# Substitutions in a nanobody designed against an XRE family regulator

The target is an XRE family transcriptional regulator from Sphingomonadales, or possibly one domain of it. The site spans helices and loops, where hydrophobic side chains lie alongside acidic ones.

Target sequence: MSGSRTITRDDDRLDNVHPGSILREDFLIGGEIPVEEVVEGAGIASERIEAILAEQAPVDANIDLRLARYFGISEGFFLGLQIDFDLEEERRAHGDELARIVTRAA

Starting binder, a 118-residue nanobody: QVQLVETGGGLVQPGGSLKLSCAASGSSFRLFNSGWYRQAPGKQRELVATMTIIGKTKSEDSVKGRFTISRDNAKNTVYLQMNSLKPEDTAVYYCNARIYTRRRVNYWGQGTQVTVSS

The two are predicted to dock like this:
């Protein structure tokens, strides 16, 4: 397929993708939504949402459910992004250790 | 691997209507922002309409009120309803989408020709 290339096409940084970057770039900036509206509308304390936007705190279940209701998206959307982030961080930090684990024989 | 395929183009008389479709297919992806662009002969590709992941839309002034972007999340398909078509709308129409597969990547479709002539 001449129009798509998945192994070499990368418009983003090679850095891991934190859920906060997606919330910031694709929801707030892209949607032209000020963070204050999320604080009021989703009932998330300003310091909690700011820490996530700064990529300094994880999304937990409480925040996922509030954002899902507020933005009208599927429950688990942001938790799924968090899972992707956490697994990749772990692979980067402990890859050699993980590689030594032998799969249990079936 | 994600693939975007546009359909629905064709020849139509001025004042007519067409509905373009852009189907995203692949495994383990989420469709983020999407949009339609067009390129007339001898001109640069230009934005027509966009939709964010939360459904917020924007459109170029020249098509405002005539073209409507929409999306069916269950089908991973983005549409462009084009009404009151004019000869100046003649162009190849391209779908673009920002898609997440653990990285955010922009994809383009192959394009579909729209020709408005009497």
């Amino acid at each position: 397929m001449s129009g798509s290339r998945t192994i070499t096409r990368d418009d983003d940084r090679l850095d891991n993708v934190h859920p906060g970057s997606i919330l910031r770039e694709d929801f707030l900036i892209g949607g032209e939504i000020p963070v204050e509206e999320v604080v009021e509308g989703a009932g998330i304390a300003s310091e909690r949402i700011e820490a996530i936007l700064a990529e300094q705190a994880p999304v937990d279940a409480n925040i996922d459910l509030r954002l899902a209701r507020y933005f009208g998206i599927s429950e688990g959307f942001f938790l799924g992004l968090q899972i992707d982030f956490d697994l990749e961080e772990e692979r980067r930090a402990h890859g050699d250790e993980l590689a030594r684990i032998v799969t249990r024989a079936a | 691997q994600v693939q975007l395929v546009e359909t629905g183009g064709g020849l139509v008389q001025p004042g007519g209507s067409l509905k373009l479709s852009c189907a995203a297919s692949g495994s383990s992806f989420r469709l983020f922002n999407s949009g339609w662009y067009r390129q007339a002969p001898g001109k640069q590709r230009e934005l027509v309409a966009t939709m964010t992941i939360i459904g917020k839309t924007k459109s170029e002034d020249s098509v405002k009120g005539r073209f409507t972007i929409s999306r069916d999340n269950a089908k991973n398909t983005v549409y462009l309803q084009m009404n009151s078509l004019k000869p100046e709308d003649t162009a190849v129409y391209y779908c673009n989408a920002r898609i997440y597969t653990r990285r955010r990547v922009n994809y383009w479709g192959q394009g579909t020709q729209v020709t408005v002539s009497s």

Numbering is sequential along each chain rather than by antibody convention. All structures and binding outcomes here are computed, not measured.

Initially, the binder's CDR1 loop places Phe32 against target Ile22, Asp26 and Phe77. In CDR2, Ile53 and Ile54 together cover target Phe27, Ile33, Phe71 and Phe77, while Lys56 and Lys58 pair with target Glu32. CDR3 reaches target Glu25, Asp26 and Asp84. Each round modifies the parent sequence, meaning the best design so far.

## Round 1: isoleucine 53 to lysine, asparagine 106 to tyrosine

Predicted binding by this variant falls far behind that of the parent sequence. Binder Ile53 rests on target Phe27 and Phe77, while Asn106 has no stable contact. The variant cannot be placed reliably. A charge among aromatic rings is a plausible cause, although the substitutions are not separated.

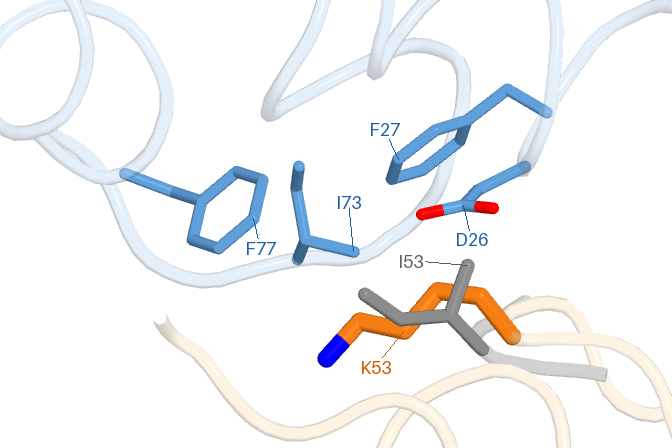
Isoleucine 53 to lysine, with the old side chain gray, the new one orange, and target Asp26, Phe27, Ile73 and Phe77 blue. Throughout, dashed lines are the polar contacts of just the one model drawn; the text follows the consensus of the predictions, so the two can differ.

## Round 2: isoleucine 53 to methionine

The methionine variant is predicted to bind the target far worse, again without a dependable binding orientation. Since methionine is also nonpolar, target Phe27 and Phe77 may require the compact, branched shape of isoleucine as well as its hydrophobicity.

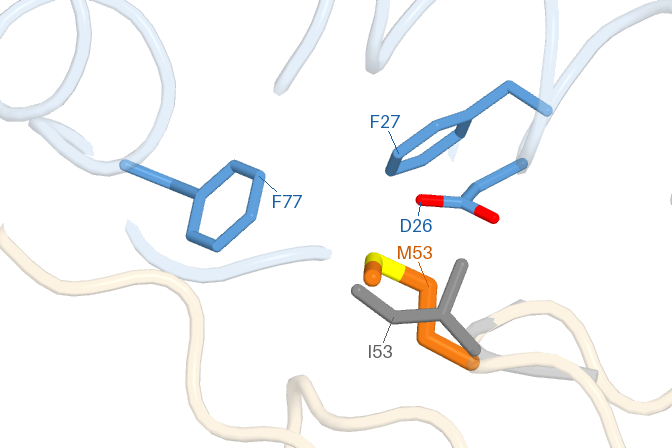
Isoleucine 53 to methionine, with target Asp26, Phe27 and Phe77.

## Round 3: isoleucine 54 to valine

It would seem that isoleucine 54 to valine leaves predicted affinity lower. Valine still touches target Phe27, Ile33 and Phe71, and binder Lys56 adds packing against target Glu32. Being one carbon smaller, valine probably fills the hydrophobic patch less completely.

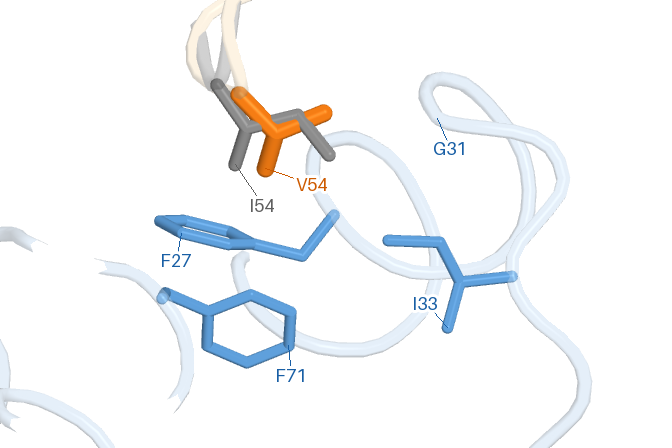
Isoleucine 54 to valine, with target Phe27, Gly31, Ile33 and Phe71.

## Round 4: asparagine 106 to arginine

For this variant, the computed result is a loss of binding relative to the parent sequence. Neither side chain engages the target steadily, but the binder shifts. Its Lys58 loses a salt bridge to target Glu32, and its Tyr100 and Arg104 lose hydrogen bonds to target Asp84 and Ser21, suggesting an indirect cost.

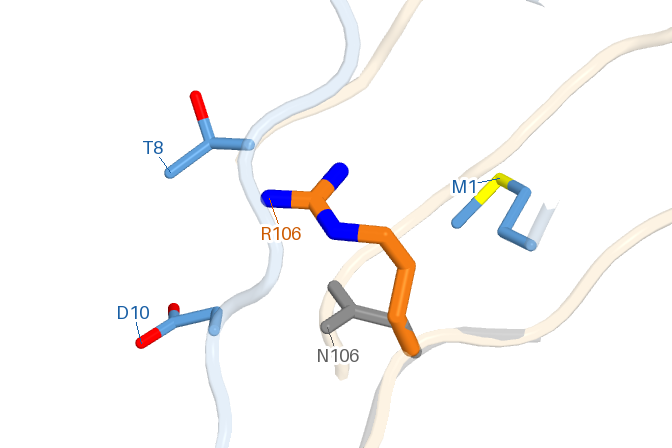
Asparagine 106 to arginine, with the old binder overlaid on the new pose beside target Met1, Thr8 and Asp10.

## Round 5: lysine 58 to tyrosine

Lysine 58 to tyrosine is a loss for predicted binding. The lysine forms a salt bridge with target Glu32, whereas the neutral tyrosine finds no lasting partner. New packing of binder Arg98 against target Asp26 apparently does not compensate.

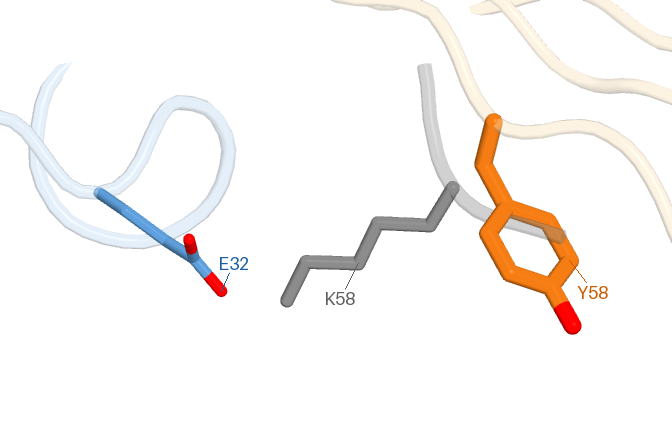
Lysine 58 to tyrosine, with target Glu32.

## Round 6: threonine 52 to alanine, arginine 104 to valine

This binder is predicted to bind more strongly than the parent sequence and replaces it. Position 52 only grazes target Gly30 and Gly31, before and after. Binder Arg104 gives up salt bridges to target Glu25 and Asp26, a hydrogen bond to Ser21 and packing on Ile22, while valine rests on target Val17.

As the pose adjusts, binder Asn33, Ile53 and Arg98 settle against target Asp26, and Tyr100 leaves target Ile22. Better packing may outweigh the lost polar contacts, but neither substitution can be credited alone.

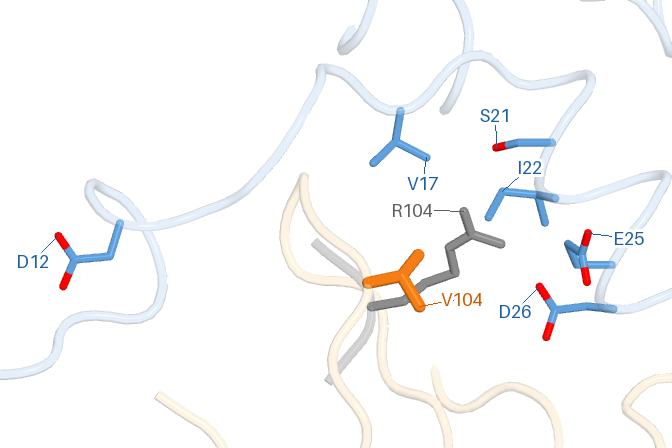
Arginine 104 to valine, with target Val17, Ser21, Ile22, Glu25 and Asp26.

## Round 7: threonine 101 to arginine

Modelled binding by the arginine variant trails that of the parent sequence. Neither residue at this CDR3 position touches the target consistently, so the contacts do not explain the loss.

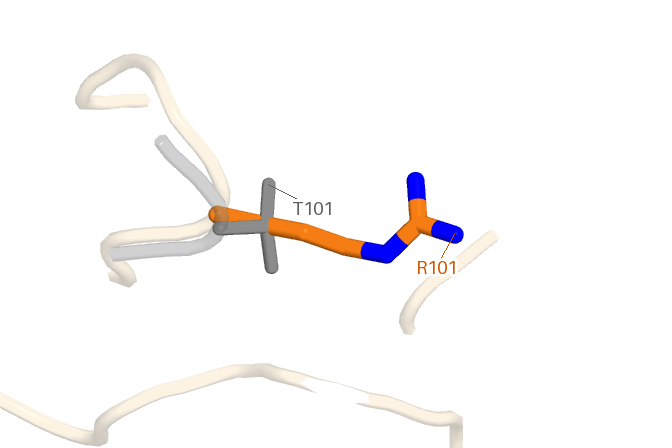
Threonine 101 to arginine, with no target residue near enough to draw.

## Round 8: arginine 103 to histidine

The histidine variant is expected to bind about as well as the parent sequence, which stays. Binder Arg103 forms a salt bridge with target Glu88 but lies near the like charge of target Arg92. Histidine leans on target Leu14 instead. Giving up both an attraction and a repulsion may leave little net change.

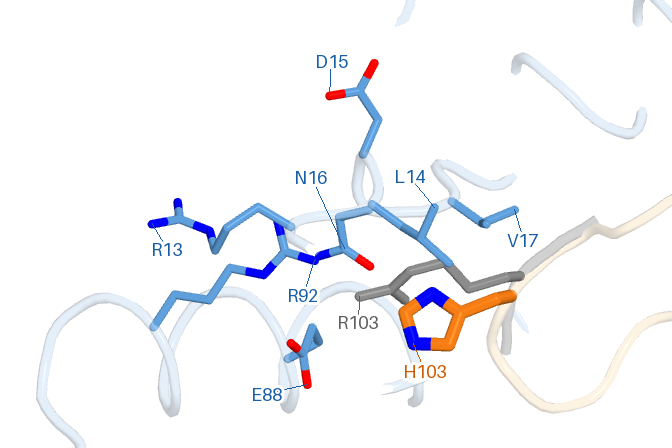
Arginine 103 to histidine, with target residues including Leu14, Glu88 and Arg92.

## Round 9: alanine 52 to phenylalanine

Alanine 52 to phenylalanine appears to leave predicted affinity far lower. Alanine just brushes target Gly30 and Gly31, and the variant yields no trustworthy complex. There is probably too little room for a ring against this stretch of target backbone.

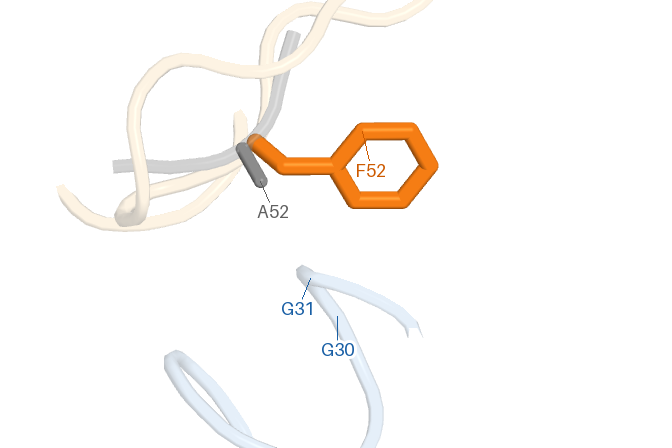
Alanine 52 to phenylalanine, overlaid on the earlier pose beside target Gly30 and Gly31.

## Round 10: lysine 56 to phenylalanine

Here the computed result is a gain in binding over the parent sequence, and Phe56 is carried forward. The lysine's salt bridge with target Glu32 gives way to packing on target Gly31 and Glu32, with a shift in pose. Glycine leaves its backbone accessible, which may suit a flat ring at this position better than a flexible charge.

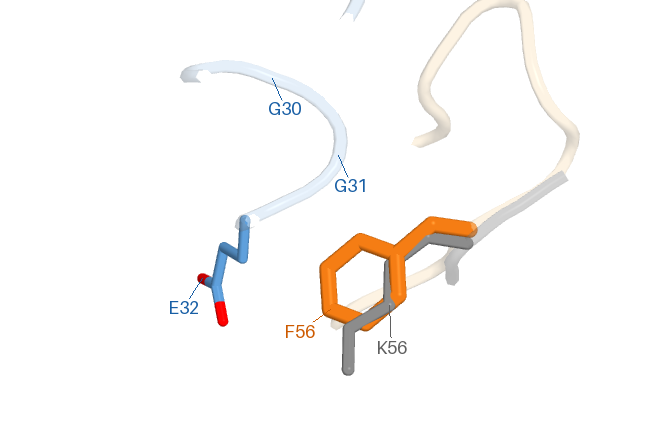
Lysine 56 to phenylalanine, with target Gly30, Gly31 and Glu32.

## Round 11: arginine 102 to lysine

Arginine 102 to lysine is predicted to be binding-neutral and is not retained. Both residues lie against target Asp84. The pose moves and lysine avoids the nearby positive charge of target Arg91, without evident benefit. Either long, basic side chain seems adequate.

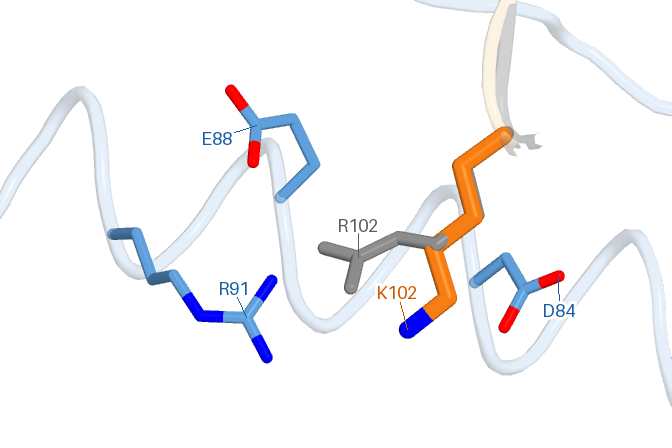
Arginine 102 to lysine, with target Asp84, Glu88 and Arg91.

## Round 12: tyrosine 100 to leucine, arginine 102 to glutamate

This binder is modelled to bind more weakly than the parent sequence. In an altered pose, Leu100 keeps the tyrosine's contact with target Val17 but loses its packing on Leu81 and hydrogen bond to Asp84. Binder position 102 also leaves Asp84, and the glutamate only skims Val17. The missing phenol group and repulsion between acids could both contribute.

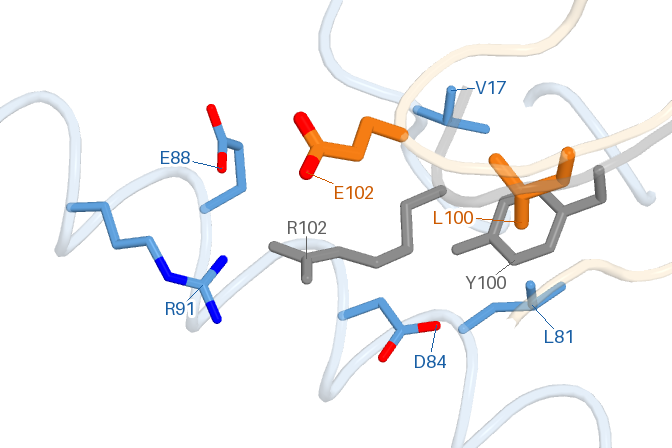
Tyrosine 100 to leucine and arginine 102 to glutamate, with target Val17, Leu81, Asp84, Glu88 and Arg91.

## Round 13: phenylalanine 32 to leucine

Predicted binding by the leucine variant surpasses that of the parent sequence, so Leu32 is kept. It preserves the phenylalanine's packing on target Ile22 and Asp26, but no longer reaches Phe77. The pose also changes, suggesting that the smaller side chain lets the binder seat more favorably.

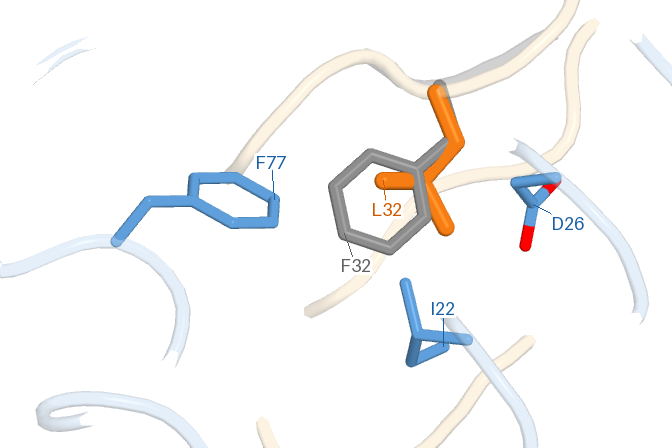
Phenylalanine 32 to leucine, with target Ile22, Asp26 and Phe77.

## Round 14: asparagine 33 to glycine, arginine 103 to glycine

The double variant is predicted to bind about the same, and the parent sequence stands. Gly33 loses the asparagine's packing on target Asp26 and its hydrogen bond to that residue's backbone. Binder Arg103, which by now rests on target Leu14, gives way to faint contact with Leu14 and Val17, and binder Arg102 disengages from target Asp84. The contacts do not explain why these losses are tolerated.

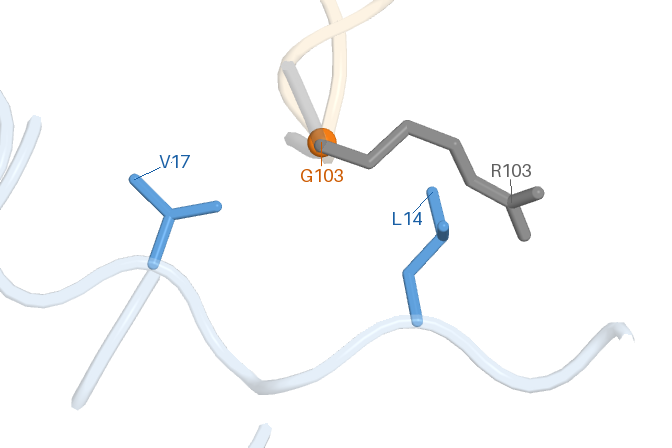
Arginine 103 to glycine, with target Leu14 and Val17.

## Round 15: leucine 32 to tyrosine, alanine 52 to serine

These substitutions seem to leave computed affinity far lower. Binder Leu32 sits against target Ile22 and Asp26, and Ala52 against target Gly30, but the variant has no reliable placement. Both changes add bulk and a hydroxyl where space may be tight, so either could be responsible.

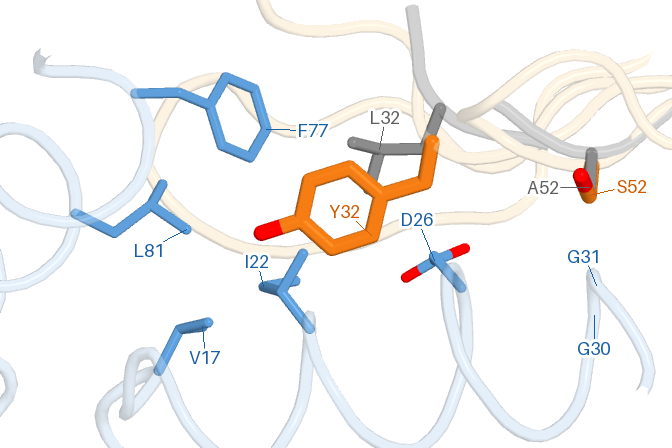
Leucine 32 to tyrosine and alanine 52 to serine, overlaid on the earlier pose with target residues including Ile22, Asp26, Gly30 and Gly31.

## Round 16: isoleucine 54 to threonine, tyrosine 100 to arginine

The predicted result for this pair is a large loss of binding relative to the parent sequence. Thr54 stays on target Phe27, Ile33 and Phe71 but loses Gly31. Arg100 keeps target Val17 and Leu81, exchanging the tyrosine's Asp84 contacts for a hydrogen bond to the Val17 backbone. Binder Arg102 also loses Asp84. Polar groups on hydrophobic surfaces probably hurt, though the individual costs are unresolved.

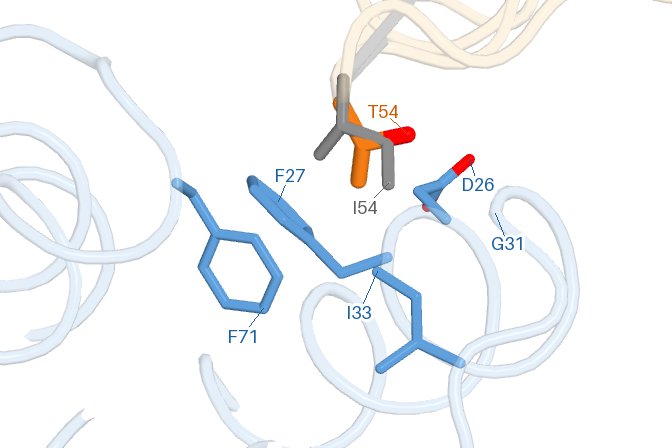
Isoleucine 54 to threonine, with target Asp26, Phe27, Gly31, Ile33 and Phe71.

## Round 17: phenylalanine 56 to glycine, arginine 98 to proline

This combination is a loss for modelled binding. It removes the packing of Phe56 on target Gly31 and Glu32 and the salt bridge from Arg98 to target Asp26, and neither replacement holds a contact. The binder moves, separating its Leu32 from target Ile22 and breaking the hydrogen bond from its Asn33 to Asp26. New hydrogen bonds from binder Arg103 and Val104 to the target backbone at Leu14 and Arg13 appear insufficient to compensate.

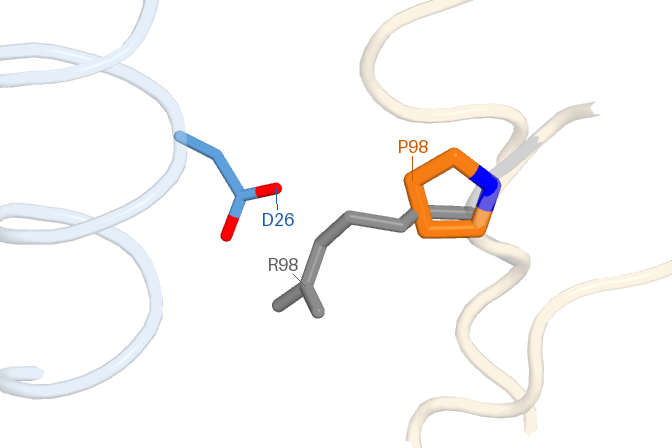
Arginine 98 to proline, with the old binder overlaid on the new pose beside target Asp26.

## Round 18: leucine 32 to isoleucine

This binder is expected to bind more weakly than the parent sequence. Isoleucine keeps target Asp26 but loses Ile22, and in the shifted pose binder Asn33 loses its hydrogen bond to Asp26. The side chains are isomers, so the position of the branch probably matters.

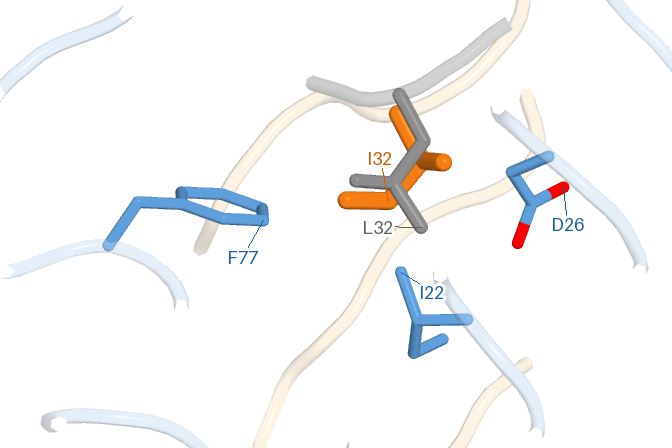
Leucine 32 to isoleucine, with target Ile22, Asp26 and Phe77.

## Round 19: asparagine 33 to glycine

Predicted binding by the glycine variant resembles that of the parent sequence, which is retained. The asparagine's packing and hydrogen bond at target Asp26 disappear, as does the salt bridge from binder Arg102 to target Asp84. As in round 14, these interactions seem dispensable.

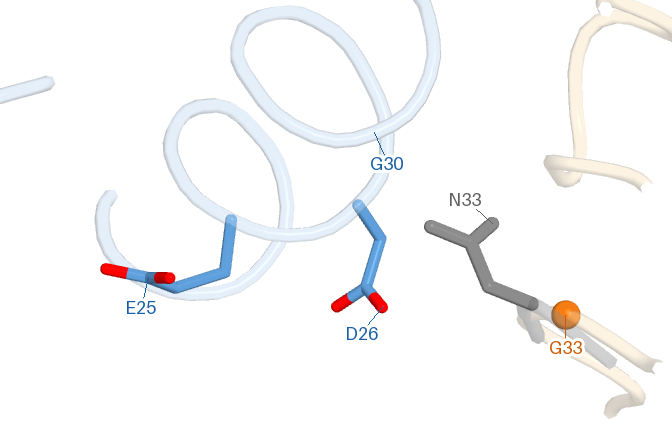
Asparagine 33 to glycine, with target Glu25, Asp26 and Gly30.

## The final design

The best design comes from round 13 and is predicted to bind far better than the starting nanobody. It combines phenylalanine 32 to leucine, threonine 52 to alanine, lysine 56 to phenylalanine and arginine 104 to valine.

Final sequence: QVQLVETGGGLVQPGGSLKLSCAASGSSFRLLNSGWYRQAPGKQRELVATMAIIGFTKSEDSVKGRFTISRDNAKNTVYLQMNSLKPEDTAVYYCNARIYTRRVVNYWGQGTQVTVSS

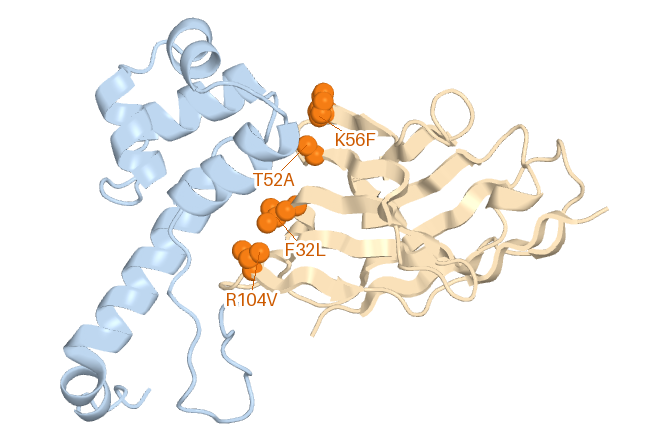
The final complex, with the target pale blue, the binder pale orange and side chains that differ from the start as orange spheres.

## What the target wants from a binder

The predictions favor closely fitted hydrophobic side chains at the center of the interface. Binder Ile53 and Ile54 cover the patch formed by target Phe27, Ile33, Phe71 and Phe77, and even conservative replacements fare worse. Leucine is the best residue tried at binder position 32, against target Ile22 and Asp26, and phenylalanine is preferred over lysine at 56, against target Gly31 and Glu32. A small Ala52 and a nonpolar Val104 are favored as a pair.

Around this core, the favored design supplies partners for the target's acids: binder Lys58 for Glu32, Arg98 for Asp26 and Tyr100 for Asp84. Of these, only Lys58 is tested alone. The binder tolerates glycine at 33, lysine at 102, and histidine or glycine at 103.

The predictions argue against bulk at binder position 52 and, less directly, against polar or charged residues at 53 and 54. Arginine at 101 or 106 is also disfavored, although neither position steadily touches the target. Overall, modelled binding appears to depend more on how the core side chains fit than on accumulating salt bridges.